# Minibinder design against ribosomal protein uS7c

The target was small ribosomal subunit protein uS7c from Chara vulgaris, or possibly one domain of it.

Target sequence: MSRRKIPIKRSPKPDSIYRSRLVNMMVNRILKNGKKSLASHILYNAMKEIKHKTKKNPSLILRQAVVRATPKITIKARRIGGSNYQVPVEIKPEKGHSLAIRWLLTASRKRTGKNMVFKLANELLDAAKDTGGAIRKKEETHRMAEANRAFAHFRY

Starting binder sequence: QEPKLSDRQVRYFERRLDRILARAPDGFNFADFWEAGSDDEELEDIFTDLFVLAYELIEALFAAADQ

All structures and all changes in binding were computational predictions, and none was checked by experiment.

## The binder's helices and loops

Step 1 introduced Asp26→Glu/Glu44→Tyr/Glu59→Ala into the starting binder, the initial reference, and predicted affinity was lower. Position 26 lay in a loop, and the other two in helix 3. Neither design could be placed reliably on the target, so contacts offered no explanation.

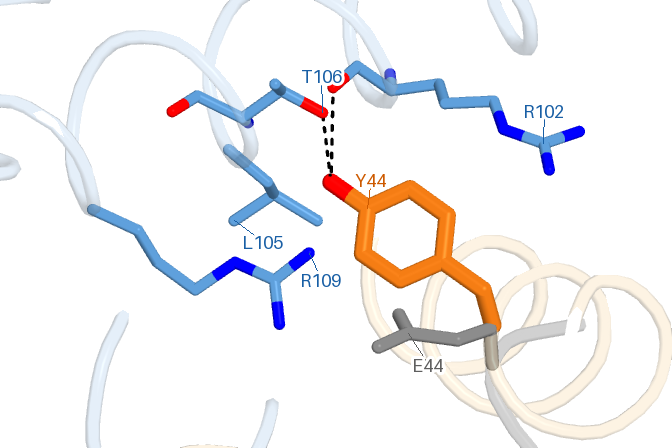
Binder Glu44→Tyr near target Arg102, Leu105 and Arg109, with the old side chain in gray, the new one in orange and target residues in blue. Each close-up shows one of several predicted models, with close polar atoms joined by dashes; the text counts only contacts that most of the models share.

In step 2, Gln1→Glu/Trp34→Phe/Phe62→Glu was predicted to be neutral. The replacements added acids at the N-terminus and in helix 3 and shrank an aromatic ring in helix 2, but the binding mode remained uncertain.

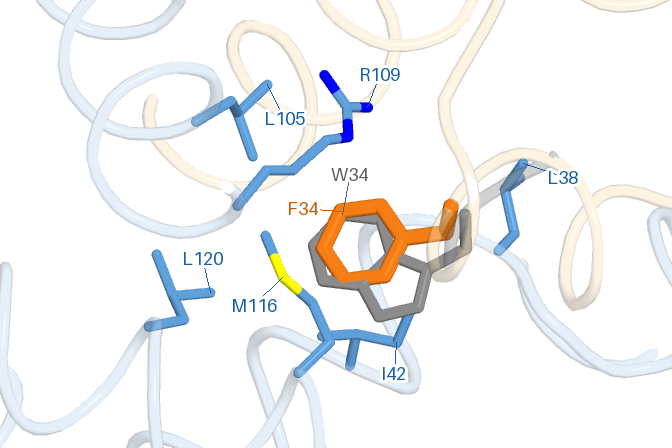
Binder Trp34→Phe with target Ile42, Leu105, Arg109 and Met116.

Step 3, Trp34→Phe/Val52→Thr, also left predicted affinity about the same. The smaller ring was paired here with a hydroxyl group in helix 3, and again no dependable placement emerged.

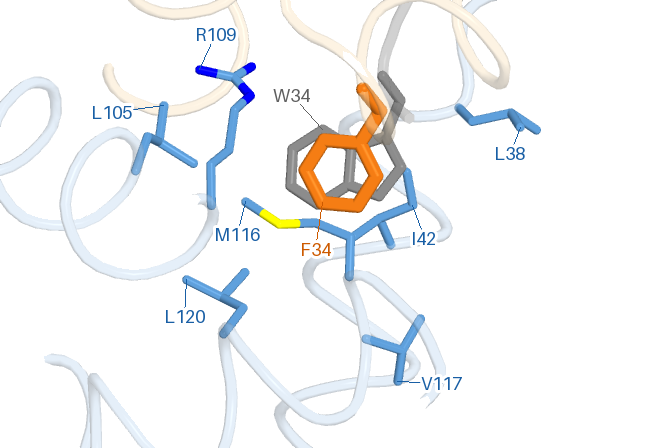
Binder Trp34→Phe among target Leu38, Ile42, Met116 and Leu120.

Glu2→Asp/Leu21→Asp/Asp26→Gln, in step 4, was expected neither to help nor to hurt. Two loop changes and a new acid in helix 1 left the binder's position unresolved, and the starting design remained the reference.

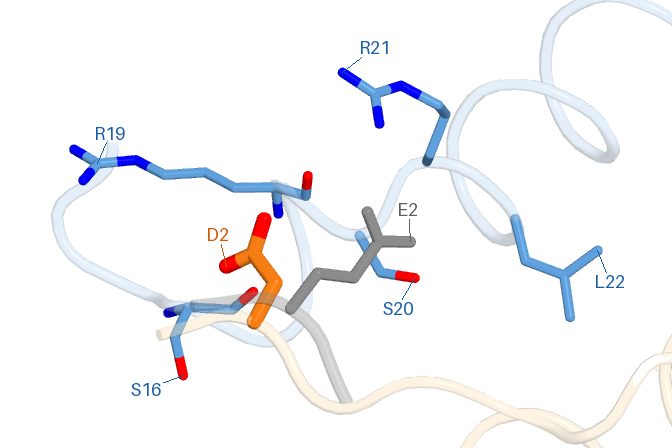
Binder Glu2→Asp near target Arg19, Arg21 and Leu22.

## The C-terminal end of binder helix 3

With Glu59→Met/Phe62→Glu in step 5, the binder was predicted to bind more tightly. A well-defined complex appeared, in which Met59 packed against target Arg63, and Glu62 against target Ile17 and Ser59. Methionine can lie along the nonpolar stem of an arginine, while glutamate may suit a polar edge of this basic target. Glu62 had brought no gain in step 2, and Ala59 had been part of the loss in step 1, so methionine or the pairing may have mattered. This design became the reference.

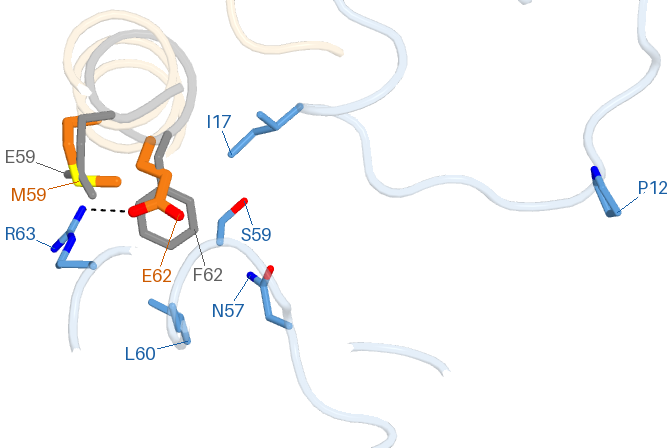
Binder Glu59→Met/Phe62→Glu with target Ile17, Ser59 and Arg63.

## Contacts around target Met26, Ile30 and Met116

Step 6 tested Asp18→Phe/Phe30→Met, with little change in predicted affinity. In helix 1, a salt bridge from Asp18 to target Arg29 gave way to a glancing contact. In helix 2, Phe30 had rested on target Ile30, whereas Met30 reached target Ser37, Leu38 and Ala39. New packing, including that of binder Ala54 and Ile58, may have offset the lost charge pair.

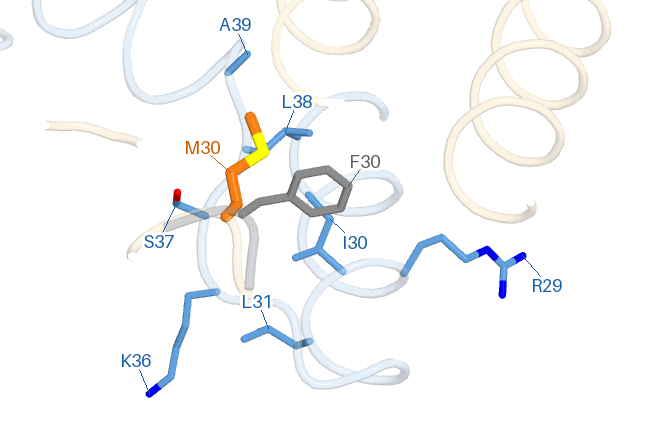
Binder Phe30→Met with target Ile30, Ser37, Leu38 and Ala39.

The step 7 pair, Phe13→Met/Leu53→Phe, was predicted to be neutral. Phe13 in helix 1 had no consistent partner, and Met13 only grazed target Met26. Leu53 in helix 3 had packed on that methionine, but the bulkier Phe53 merely brushed it and target Ser40. Neither replacement formed a close fit.

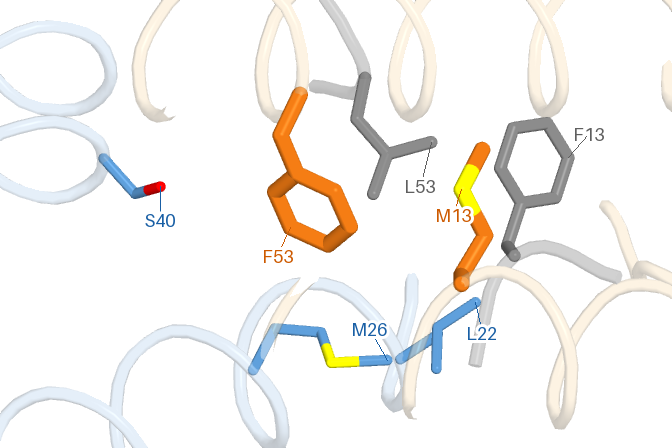
Binder Phe13→Met/Leu53→Phe near target Leu22, Met26 and Ser40.

For Phe30→Leu/Trp34→Phe/Val52→Thr in step 8, predicted affinity was again essentially unchanged. Leu30 kept only light contact with target Ile30. Trp34 had packed on target Ile42, Leu105, Met116 and Leu120, with a backbone hydrogen bond to target Arg109; Phe34 retained just the Ile42 and Met116 contacts. Thr52, similar in shape to valine, stayed on target Ser98 and Ile101. The thinner packing carried no evident cost, and the step 5 design remained the reference.

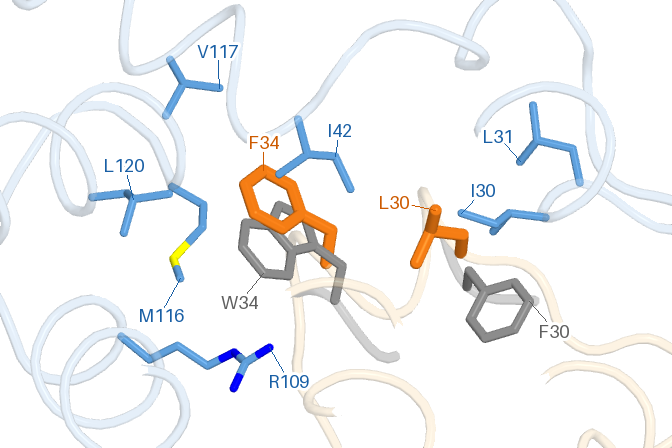
Binder Phe30→Leu/Trp34→Phe with target Ile30, Ile42 and Met116.

Step 9, Ala31→Ile/Leu50→Asp/Phe51→Tyr, was expected to reduce affinity sharply. The variant no longer had a credible position on the target. In the reference, Ala31 made no regular contact, Leu50 packed on target Ile30, and Phe51 sat against target Leu43, Leu105 and Leu120. Placing a carboxylate and a hydroxyl against these nonpolar residues probably cost hydration without supplying polar partners.

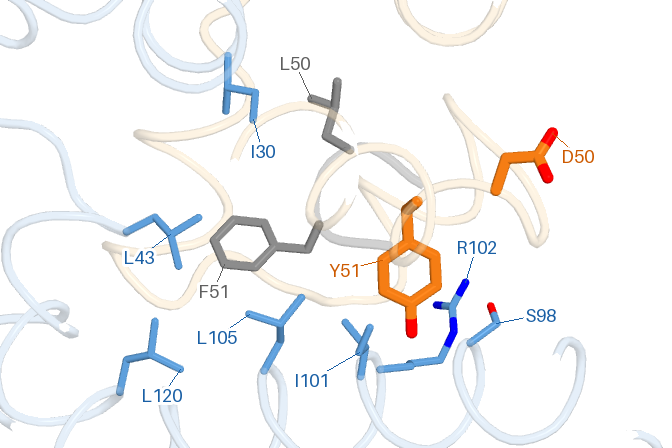
Binder Leu50→Asp/Phe51→Tyr, laid onto the earlier design's pose, with target Ile30, Leu43, Leu105 and Leu120.

## Binder helices 1 and 2

After Glu14→Asp/Leu17→Ala/Trp34→Phe in step 10, predicted affinity was much higher. The binder shifted on the target. Glu14 had skimmed target Met25 and Arg29, whereas Asp14 formed a salt bridge with target Lys36. Ala17 packed on that same lysine, leaving Leu17's former partners, target Met26 and Arg29. Phe34 kept target Ile42 and Met116 and the backbone hydrogen bond to Arg109, while binder Pro3 and Val10 gained contacts with target Met26 and Ile30, respectively.

Because Phe34 had appeared in three neutral steps, the shorter helix 1 side chains were a plausible cause of the gain, although they were not tested separately. All three replacements entered the reference.

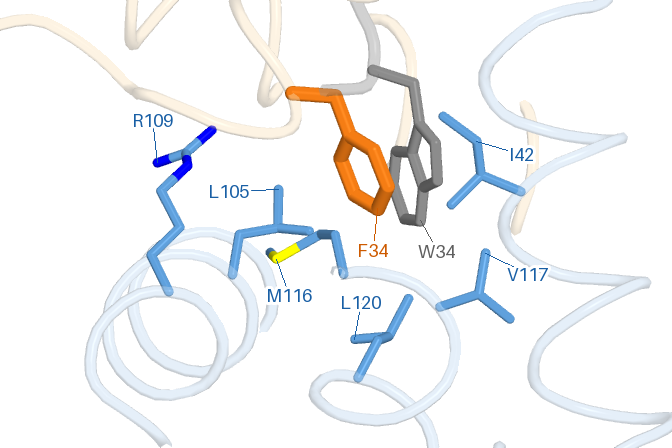
Binder Trp34→Phe with target Ile42, Arg109 and Met116.

## Contacts along target residues 97 to 119

Glu35→Ala/Glu41→Pro/Asp45→Arg, in step 11, was predicted to be strongly deleterious. No reliable complex remained. Glu35 in helix 2 had packed on target Met116 and hydrogen-bonded to its backbone, which alanine's side chain cannot do. In helix 3, Glu41 had lightly touched target Arg102, and Asp45 had formed a salt bridge with it. Arg45 would be expected to repel that arginine, and proline may have disturbed the helix.

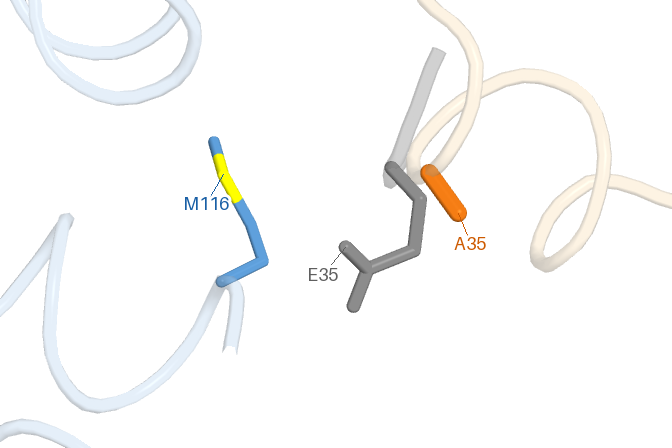
Binder Glu35→Ala, laid onto the earlier design's pose, beside target Met116.

The step 12 variant, Tyr55→Ser/Leu57→Val/Ala65→Asn, was predicted to bind far more weakly. It too lacked a defined binding mode. Along helix 3, Tyr55 had covered target Leu62, Val66 and Ile101, Leu57 had met target Val27 and Leu31, and Ala65 had rested on target Arg19. Serine and valine probably left hydrophobic surface unfilled, and all three new residues are less favorable in a helix.

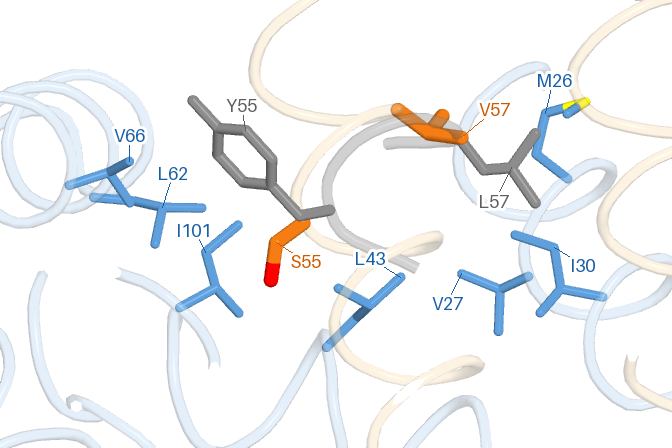
Binder Tyr55→Ser/Leu57→Val with target Val27, Leu62, Val66 and Ile101.

In step 13, Phe30→Leu/Phe33→His/Val52→Thr was expected to enhance affinity. Leu30 kept the phenylalanine's contact with target Leu38 and added Ala39. His33 preserved a backbone hydrogen bond to target Arg109, and Thr52 stayed on target Ser98 and Ile101. Nearby, binder Phe34 left target Ile42 for Leu105 and Ser108, and binder Glu35 gained a salt bridge with target Lys119.

These adjustments suggested a better seating of helix 2. Leu30 and Thr52 had been part of a neutral set in step 8, so His33 or the shifted pose may have made the difference. This variant became the reference.

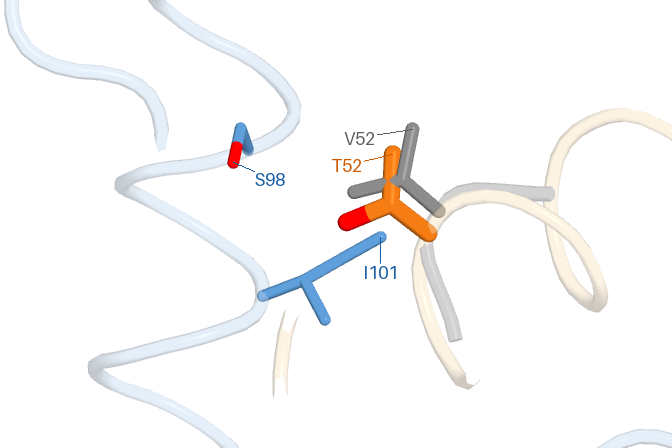
Binder Val52→Thr against target Ser98 and Ile101.

## Charge pairs around the rim

Step 14, Asp14→Gln/Glu44→Met, was expected to hurt. Asp14 and Glu44 had formed salt bridges with target Lys36 and Arg109, respectively. Gln14 packed on target Ile30 instead, and Met44 on target Leu105. Binder Ala17 and Asp18 also lost hold of target Lys36. The new packing apparently did not repay the lost charge pairs.

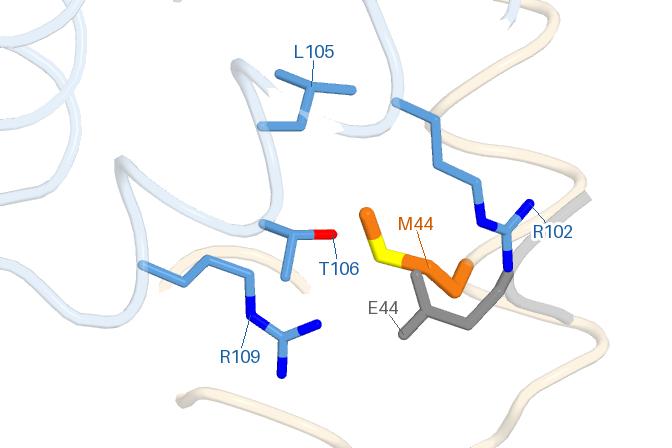
Binder Glu44→Met with target Arg102, Leu105 and Arg109.

Predicted affinity was lower for Leu5→Ser/Leu21→Phe/Glu35→Gln in step 15. In the N-terminal loop, Ser5 gave up the leucine's packing on target Ile30. Phe21 lay on target Lys35 and Lys36, as Leu21 had. The uncharged Gln35 lost the salt bridge to target Lys119 and only brushed that region. Either loss could have contributed, as could the broken salt bridge between binder Glu62 and target Arg19.

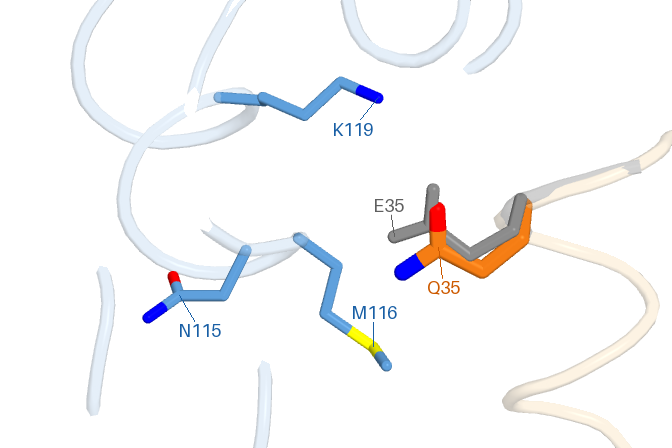
Binder Glu35→Gln near target Asn115, Met116 and Lys119.

Step 16 made Asp14→Trp/Leu21→Gln/Asp66→Ser, which was expected to reduce affinity greatly. The binder moved, with Trp14 leaving target Lys36 for Leu22 and Met25. Gln21 exchanged packing on target Lys35 and Lys36 for a hydrogen bond to Arg29. Near the C-terminus, Ser66 lost the aspartate's salt bridge to target Arg19. Together with step 14, this suggested that helix 1 was better anchored at target Lys36.

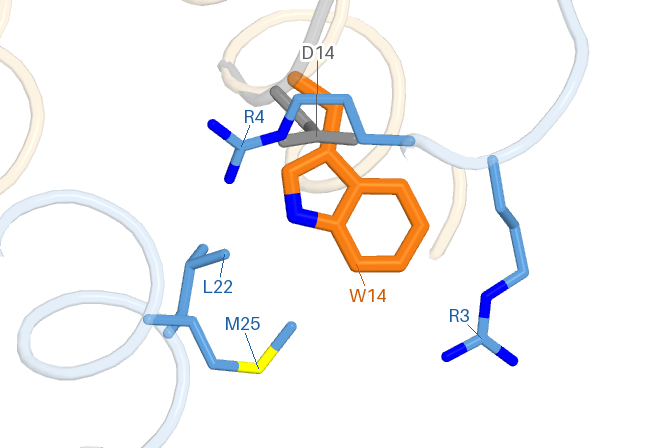
Binder Asp14→Trp, with the old binder laid onto the new pose, near target Leu22 and Met25.

## The surface around target Ala39

Glu35→Asp/Leu50→Phe/Ala54→Leu, in step 17, was predicted to be highly deleterious. Asp35 kept the charge but lost the salt bridge to target Lys119, perhaps for lack of reach. Leu50 had only grazed target Ala39, whereas Phe50 packed on it and on target Val27 and Ile30. Leu54 met target Leu43 in place of Ala39 and Ser40. The added bulk may have forced the accompanying shift, in which binder Asp14 and Ala17 left target Lys36.

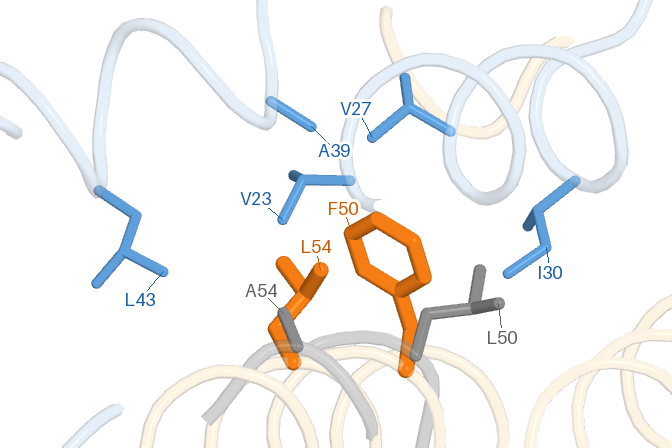
Binder Leu50→Phe/Ala54→Leu, with the old binder laid onto the new pose, among target Val27, Ile30, Ala39 and Leu43.

With Ala31→Leu/Asp45→Pro/Leu50→Tyr in step 18, the binder was predicted to bind much more weakly. Ala31 had touched target Met116, while Leu31 met target Leu38, His41 and Ile42. Tyr50 spread over target Ile30, Ala39 and Ser40. Pro45 lost the salt bridge to target Arg102 and probably strained helix 3. The pose shifted, and binder Asp14, Ala17 and Asp18 all parted from target Lys36. As in step 17, more local packing came with a poorer overall prediction.

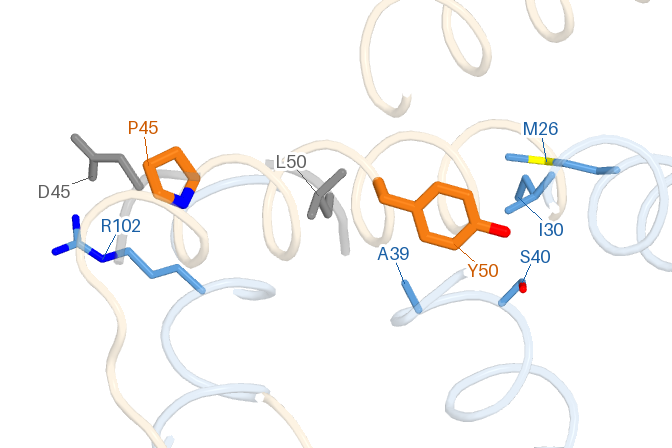
Binder Asp45→Pro/Leu50→Tyr with target Ile30, Ala39, Ser40 and Arg102.

## The complete interface

The step 13 design was the best overall, with a confidently modelled interface and much higher predicted affinity than the start. It carried Glu14→Asp/Leu17→Ala/Phe30→Leu/Phe33→His/Trp34→Phe/Val52→Thr/Glu59→Met/Phe62→Glu.

Final binder sequence: QEPKLSDRQVRYFDRRADRILARAPDGFNLADHFEAGSDDEELEDIFTDLFTLAYELIMALEAAADQ

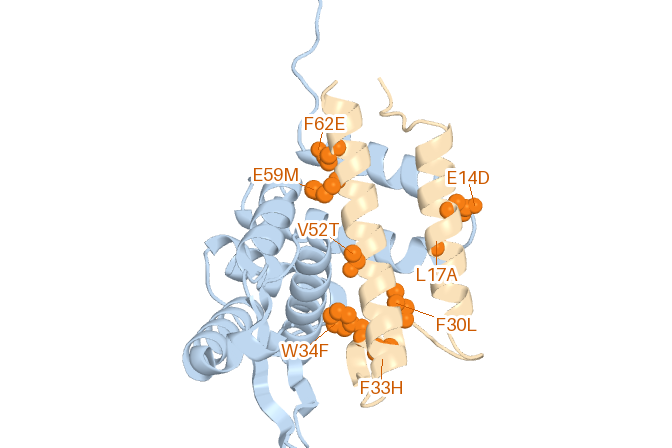
The final complex, with the target in pale blue, the binder in pale orange and side chains that differ from the start as orange spheres.

Because every step combined replacements, the preferences at single positions were inferences. The predictions favored a hydrophobic center built on binder helix 3: Phe51 against target Ala39, Ile42 and Leu105, Tyr55 against target Leu62, Val66 and Ile101, and Leu57 against target Val27 and Leu31. Binder Ile58, Met59 and Leu61 extended this surface, while Leu30 and Phe34 in helix 2 covered target Leu38 and Met116, respectively.

Around that center, the predictions favored binder acids facing the target's basic residues: Asp14 and Asp18 at Lys36, Glu35 at Lys119, Glu41 and Asp45 at Arg102, Glu44 at Arg109, and Glu62 and Asp66 at Arg19. Small side chains appeared to suit binder positions 17, 31 and 54.

The predictions disfavored sets of replacements that removed these acids, shortened Glu35, put polar groups on the hydrophobic face or introduced proline into helix 3. They also disfavored sets that added bulk at binder positions 31, 50 or 54, even when the larger side chains made new contacts.